Student: A phenylalanine sits midway along a strand of our target, an M15 family peptidase from Enterobacteriaceae. How does the minibinder meet it?

Target: MSSYSYNHPLFGYVTYETAHTPAIFGDDITFTSGFNTDELSMIHIPQLAGITNFVSTIYFHNKAHNQLLSAFMEIENEGLLHHITNFNSVFNMRLRRPTNGKFSTLPSNHSFGIAIDINQGDGQNGISSAPLAPIFLKYGFGWGNSFTSPDPMHYEVNQFL

Starting binder: MEVEIRERKLDYKGRTYILLIEYNENDQIQEVIVEYEKNGKLVSLTDKEMEEMRDVLIAFLSQ

Predicted starting complex, target first:
Amino acid sequence: MSSYSYNHPLFGYVTYETAHTPAIFGDDITFTSGFNTDELSMIHIPQLAGITNFVSTIYFHNKAHNQLLSAFMEIENEGLLHHITNFNSVFNMRLRRPTNGKFSTLPSNHSFGIAIDINQGDGQNGISSAPLAPIFLKYGFGWGNSFTSPDPMHYEVNQFL
Amino acid sequence: MEVEIRERKLDYKGRTYILLIEYNENDQIQEVIVEYEKNGKLVSLTDKEMEEMRDVLIAFLSQ
Repeated sequence: MSSYSYNHPLFGYVTYETAHTPAIFGDDITFTSGFNTDELSMIHIPQLAGITNFVSTIYFHNKAHNQLLSAFMEIENEGLLHHITNFNSVFNMRLRRPTNGKFSTLPSNHSFGIAIDINQGDGQNGISSAPLAPIFLKYGFGWGNSFTSPDPMHYEVNQFL
Repeated sequence: MEVEIRERKLDYKGRTYILLIEYNENDQIQEVIVEYEKNGKLVSLTDKEMEEMRDVLIAFLSQ
């Protein structure tokens, strides 16, 4: 009943069902075609090992492992790791959360294992991650600060490299 | 590729809400922005107000 489809820029035509009928805001989803969670696997990011005390292995899209690793290597080589004070790569199959009167029936990009959150809890919605943004952009990520409803903690894959 | 935006009005508990509804190319609702007029200005719903109106909004949009 609450069956949806859309054309994802990276994955093409994707169909999914919402947990409720009718769908509720921020609803959990299940993919029914066009995407499969077998496309994700665990990746070790050595640079994270000393930052949030312990999450240096995350569940992330297979096609983006190398570009994610390259971004962290460059952040380290440029001496910018100290700008990372919190890291969350939450794989979570859900609709985008409602905010400021906006409801969406689109899946969150965390549902595809292509999104990360940096510096949640900095008191400014992750804006302290800003020095890292040029490097993430270089490696094919988009920065959530550029969204119509800005989310400065959020980075997501725009292009598989 | 191209989005279509339509405006609809919902009367609920004595207030008129303005819904800006974005449709994708498959005619499915992709995003909805809910506002109402207060003192001559358009005001967006807070997250709490959206939660309180959730079922009414879903039912209205499912017509």

Tutor: Every structure and binding effect here is inferred by computation, not observed. That residue is the target's Phe103. The binder's third strand pairs with the target's backbone from Gly101 to Thr105, while its helix covers the target's Ile24 and Phe25. Each step makes substitutions in the template, meaning the best binder so far.

Student: Would the Ile29→Arg, Leu57→Ile variant bind more weakly than the template, or more strongly?

Tutor: More weakly, by prediction. Loop residue Ile29 hydrogen-bonds through its backbone to target Thr105, and helix residue Leu57 rests on target Phe25. The variant has no reliable placement, so the cause is unclear.

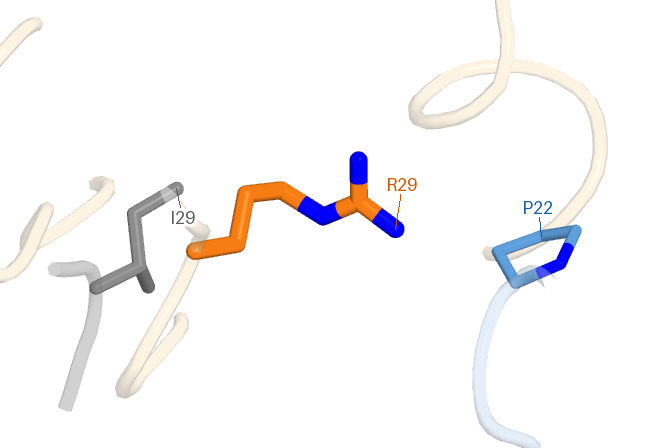
Ile29→Arg near target Pro22, with the old side chain gray, the new one orange and the target blue. Only one of the repeated predictions is pictured each time, with dashes for its possible hydrogen bonds; the description keeps to bonds found in a majority of the models.

Student: Does binding survive Glu31→Arg and Asp47→Ala intact?

Tutor: No, predicted binding weakens greatly. Glu31, on the third strand, forms a salt bridge with target Lys102, which arginine could repel. Asp47, on the helix, touches target Thr99 and hydrogen-bonds to the backbone of target Asn100, so its loss may contribute.

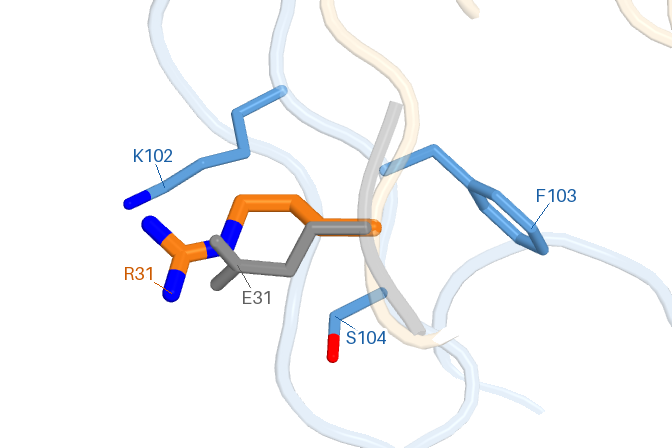
Glu31→Arg overlaid on the template's pose, by target Lys102, Phe103 and Ser104.

Student: Is the Gln28→Met, Glu31→Lys, Ser62→Val variant a stronger binder?

Tutor: No, it is modelled as far weaker. Gln28, in a loop, and Ser62, on the helix, only graze the target. That leaves the charge reversal beside target Lys102 as the likeliest cause, though the new contacts are uncertain.

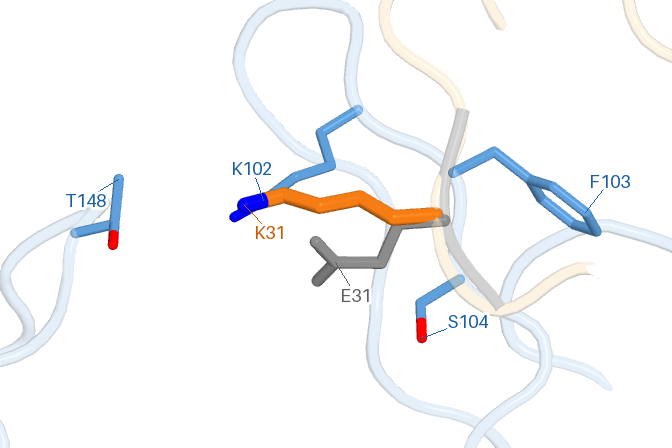
Glu31→Lys overlaid on the template's pose, by target Lys102, Ser104 and Thr148.

Student: Would Gln28→Thr, Ile33→His and Arg54→Ile weaken binding or strengthen it?

Tutor: Weaken it, the prediction says. Strand residue Ile33 lies against target Lys102, and helix residue Arg54 against target Phe25. A more polar histidine or a shorter isoleucine might fit less well, but no dependable pose confirms this.

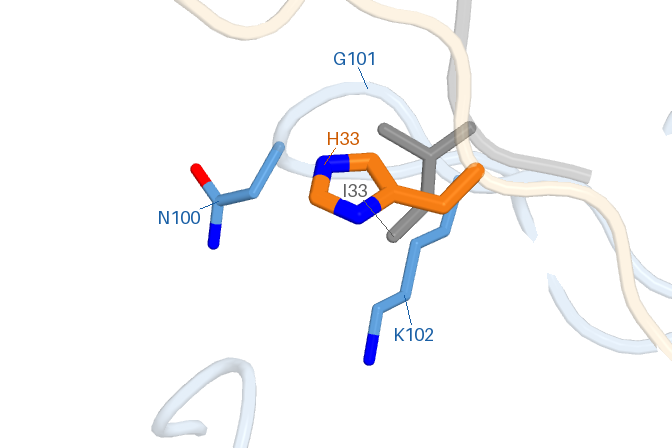
Ile33→His beside target Asn100, Gly101 and Lys102.

Student: Does binding withstand Gln30→Phe, Leu45→His and Ile58→Met?

Tutor: No, it is expected to fall sharply. Strand residue Gln30 and loop residue Leu45 make backbone hydrogen bonds with target Thr105 and Gly101 respectively, while Ile58, on the helix, covers target Ile24 and Phe25. New side chains could keep such bonds, so these contacts leave the loss unexplained.

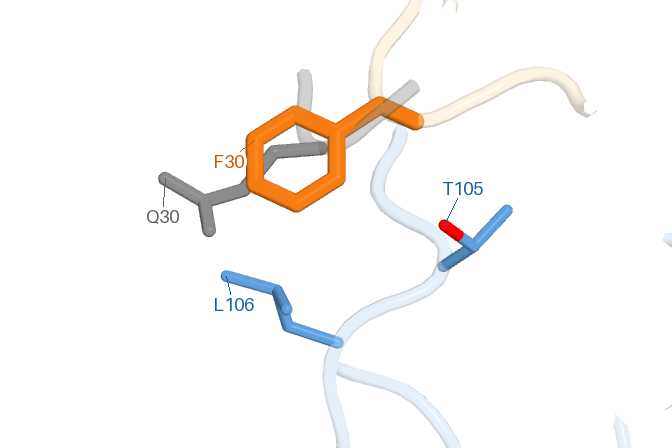
Gln30→Phe beside target Thr105 and Leu106.

Student: Do Glu31→Asp, Val34→Glu and Leu57→Glu make a stronger binder?

Tutor: No, a much weaker one, as computed. Aspartate keeps the charge but may not reach target Lys102. The other substitutions put charges at hydrophobic positions: Val34, whose backbone pairs with target Gly101, and Leu57, against target Phe25.

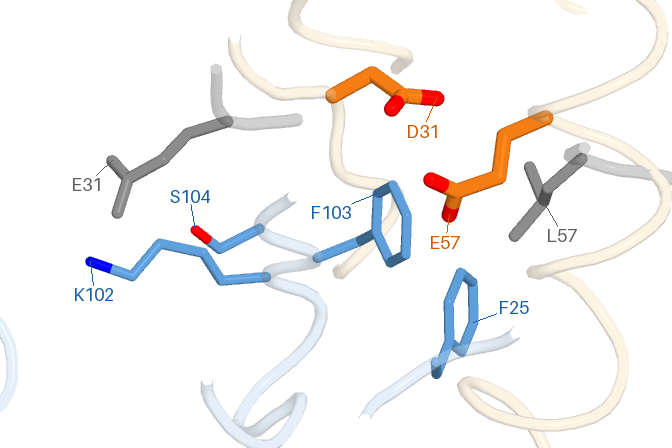
Glu31→Asp and Leu57→Glu overlaid on the template's pose, by target Phe25, Lys102 and Phe103.

Student: Would binding be weaker or stronger with Gln30→Asn, Ile33→Arg and Leu45→Gln?

Tutor: Far weaker, by prediction. Arginine brings a positive charge to where Ile33 meets target Lys102, and the other two positions supply backbone bonds at opposite ends of the pairing. Repulsion is plausible, but this step cannot isolate it.

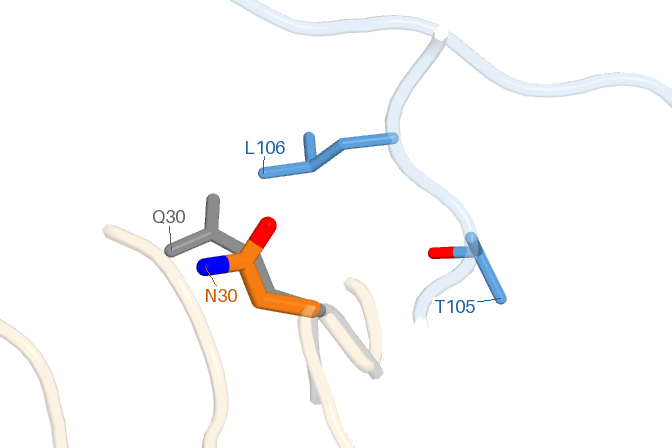
Gln30→Asn overlaid on the template's pose, by target Thr105 and Leu106.

Student: Does binding survive Gln28→Met, Ser44→Leu and Arg54→Phe?

Tutor: Yes, it is predicted to stay about the same. Phe54 reaches beyond target Phe25 to Ala23, Ile24, Pro98 and Phe103. Met28 settles on target Tyr4, and Leu44, in the fourth strand, on target Gly101. However, Gln30 loses its backbone bonds and the binder's Met50 leaves target Phe25, perhaps cancelling the gains. The template stays unchanged.

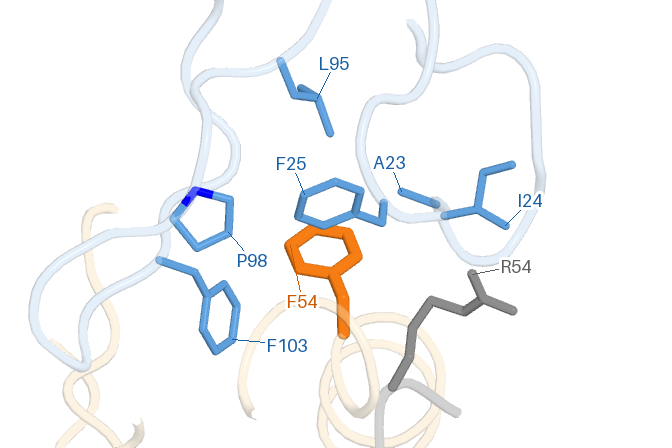
Arg54→Phe among target Ala23, Ile24, Phe25, Pro98 and Phe103.

Student: Is the Val32→Leu, Met50→His variant stronger than the template?

Tutor: No, it is modelled as weaker. Val32 pairs with and leans on target Phe103. Met50 reaches from the helix to target Phe25 and the stretch from Gly101 to Phe103, a niche that may suit flexible, nonpolar methionine better than histidine.

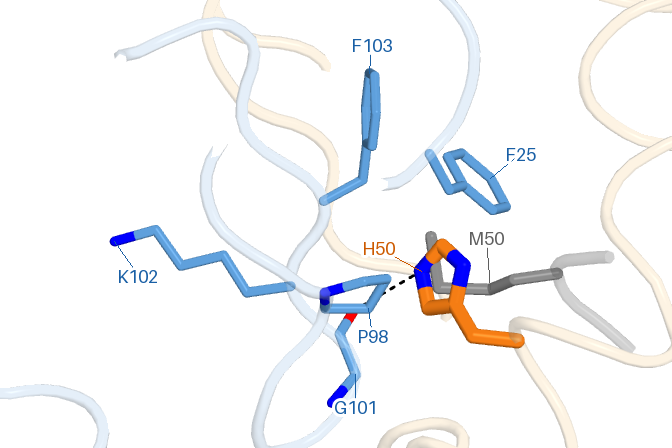
Met50→His among target Phe25, Pro98, Gly101, Lys102 and Phe103.

Student: Would pairing Gln30→Asn with Arg54→Ile loosen binding or tighten it?

Tutor: Loosen it, by prediction. Both side chains shorten, possibly drawing away from target Leu106 and Phe25 respectively. Each also appears in an earlier losing variant, but never alone.

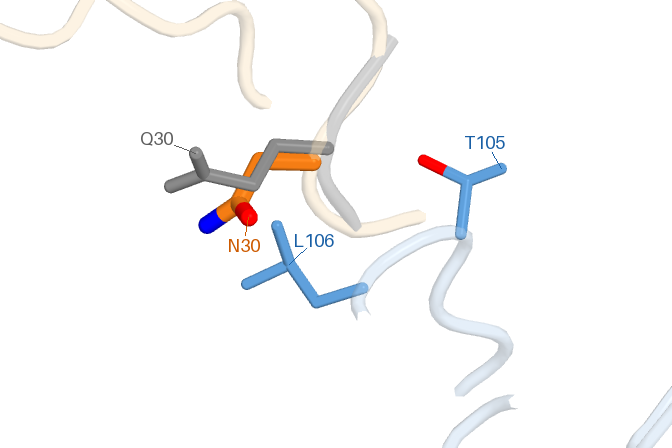
Gln30→Asn superimposed on the template's pose, near target Thr105 and Leu106.

Student: Does binding stay intact with Glu25→Leu and Leu57→Glu?

Tutor: No, computed binding drops steeply. The binder's Glu25, in a loop, has no lasting contact with the target. Suspicion falls on Leu57→Glu, since burying a carboxylate against target Phe25 would be costly.

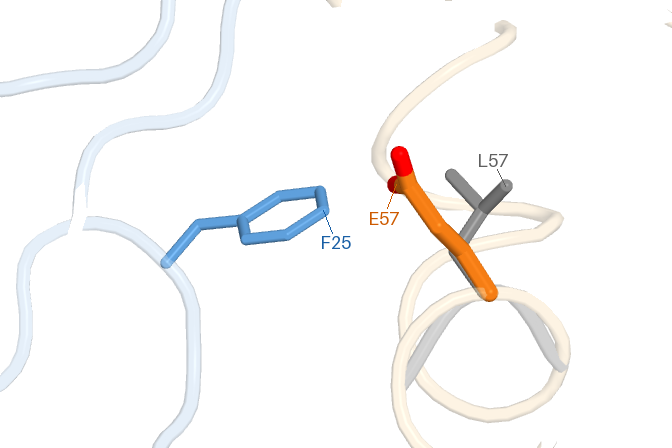
Leu57→Glu overlaid on the template's pose, by target Phe25.

Student: Is the binder stronger with Gln28→Ser, Glu31→Lys and Asp47→Glu?

Tutor: No, it is expected to be far weaker. Gln28 is peripheral and position 47 keeps its charge, which points again to the salt bridge with target Lys102. Every variant replacing Glu31 fares much worse, although each carries other substitutions.

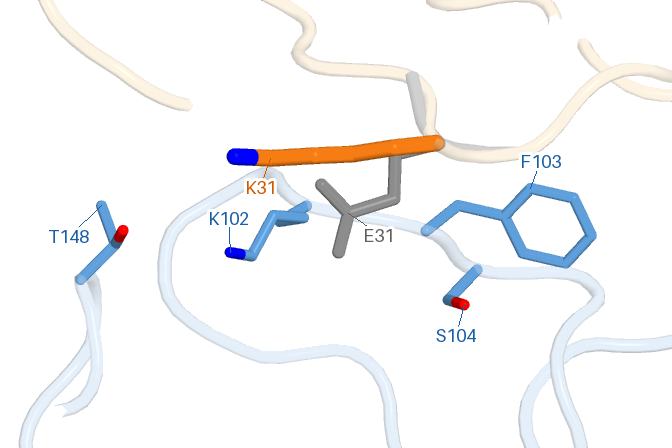
Glu31→Lys superimposed on the template's pose, near target Lys102, Phe103 and Ser104.

Student: Would the Val32→Leu, Arg54→Met, Ile58→Ala variant bind more weakly or more strongly?

Tutor: Probably neither; the predictions are roughly equal. Leu32 keeps its hold on target Phe103 and adds target Phe25, which Met54 also touches. Ala58 falls out of contact, and Ile33 and Met50 lose some packing. The template stands, but tolerance of Leu32 here suggests that His50 is the trouble in the earlier pair.

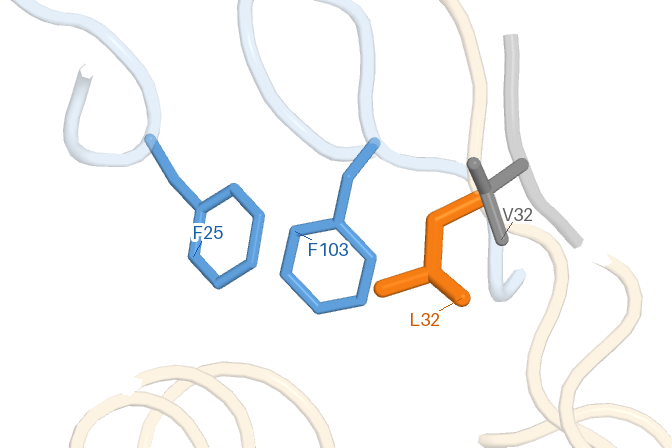
Val32→Leu beside target Phe25 and Phe103.

Student: Does binding survive Gln28→Arg, Gln30→Asp and Leu57→Met?

Tutor: No, it weakens greatly in the prediction. Gln28 brushes target Ser3 and Tyr4, Gln30 pairs with target Thr105, and Leu57 meets target Phe25. Aspartate generally suits strands poorly, but without a trustworthy pose that explanation is tentative.

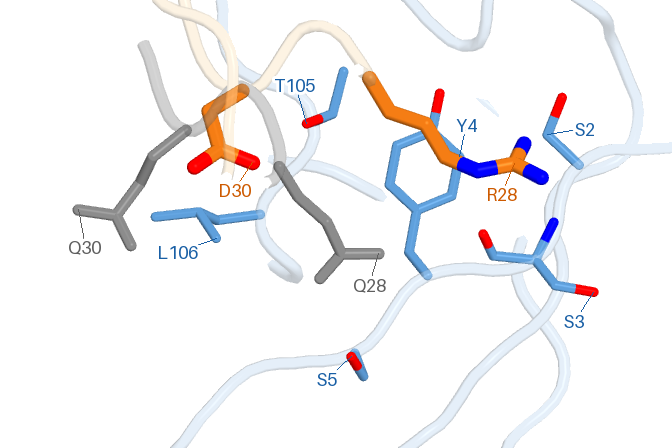
Gln30→Asp and Gln28→Arg near target Ser3, Tyr4, Thr105 and Leu106.

Student: Is the Glu25→Leu, Gln30→Leu variant a stronger binder?

Tutor: No, weaker, as modelled. Only Gln30 steadily touches the target, and leucine could in principle keep its backbone bonds and lie against target Leu106. The contacts do not explain this result.

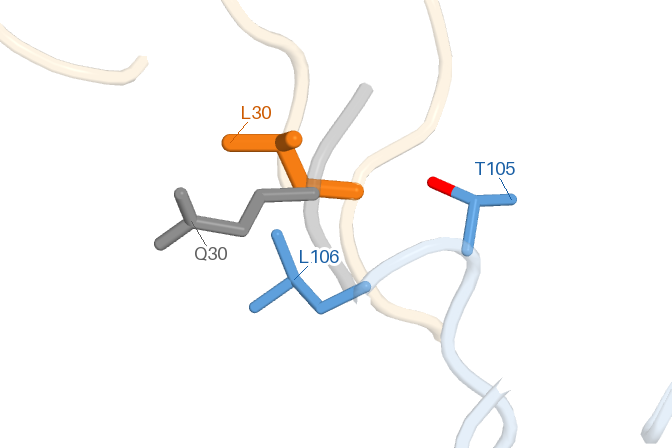
Gln30→Leu beside target Thr105 and Leu106.

Student: Would Ile33→Tyr, Leu45→Ala and Asp47→Val give weaker binding, or stronger?

Tutor: Far stronger, by prediction, and this becomes the template. Tyr33 still lies on target Lys102, and Ala45 keeps the backbone bond to target Gly101. Val47 nestles against target Pro98, Thr99 and Asn100, bonding to the last through its own backbone, while Val34 gains contact with target Phe103. Valine may suit that loop better than charged aspartate, but the credit belongs to the three substitutions together.

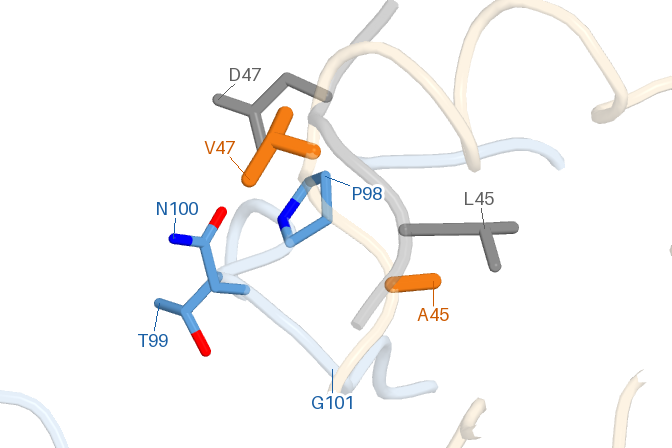
Asp47→Val and Leu45→Ala beside target Pro98, Thr99, Asn100 and Gly101.

Student: Does this template's binding survive Val3→Thr and Ile58→Ala?

Tutor: Yes, and it is predicted to improve, so both carry forward. Loop position 3 makes no steady target contact either way, and Ala58 touches target Ile24 as isoleucine does. The reason for the gain is not evident.

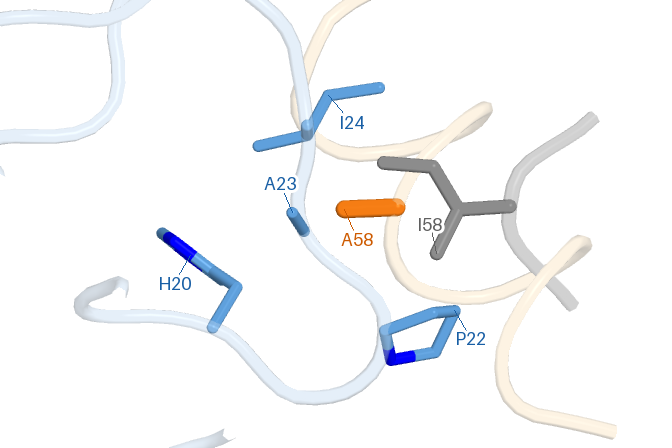
Ile58→Ala near target His20, Pro22, Ala23 and Ile24.

Student: Is the Ile5→Thr, Asn24→Asp, Gln30→Lys variant stronger than that template?

Tutor: Yes, it is computed to be stronger, and all three are kept. Binder positions 5, in the first strand, and 24, in a loop, stay off the interface. Lys30 retains the backbone bonds to target Thr105, while the binder's Leu61 loses touch with target Phe103. Nothing in these contacts accounts for the improvement.

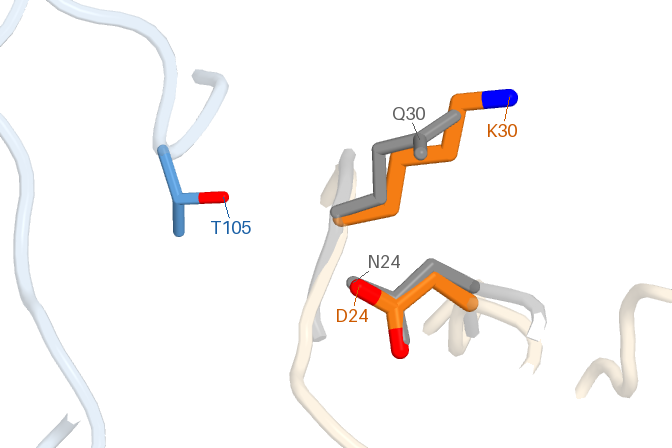
Gln30→Lys and Asn24→Asp, shown with target Thr105.

Student: Which design comes out best overall?

Tutor: That last one, predicted to bind far better than the start: METETRERKLDYKGRTYILLIEYDENDQIKEVYVEYEKNGKLVSATVKEMEEMRDVLAAFLSQ

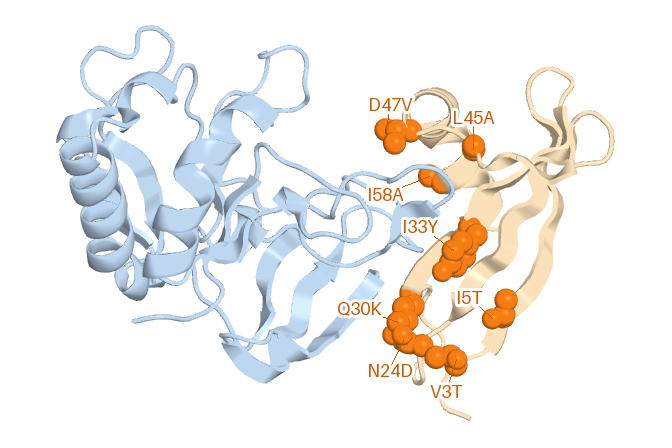
The final complex, with the target pale blue, the binder pale orange and side chains that differ from the start as orange spheres.

Student: So what does this target want from a binder?

Tutor: The predictions favor backbone pairing with the target's Gly101 to Thr105, supplied by binder positions 30, 32, 34 and 45. Along it, they favor aliphatic residues at 32 and 34 against target Phe103, with Glu31 offering a negative charge and Tyr33 a broad surface to target Lys102. Lys30 and the small Ala45 both preserve the pairing.

On the helix, they favor nonpolar Val47 and Met50 around target Pro98, with Met50 also reaching target Phe25, and alanine suffices at 58. In the final design, Glu51 and Arg54 form salt bridges with target Arg97 and Asp27 respectively, although phenylalanine or methionine at 54 appears tolerable in earlier variants.

They disfavor replacing Glu31 or Leu57, putting positive charge beside target Lys102, and pressing charged or polar groups onto the ring of target Phe25. Since every step combines substitutions, each of these preferences remains an inference.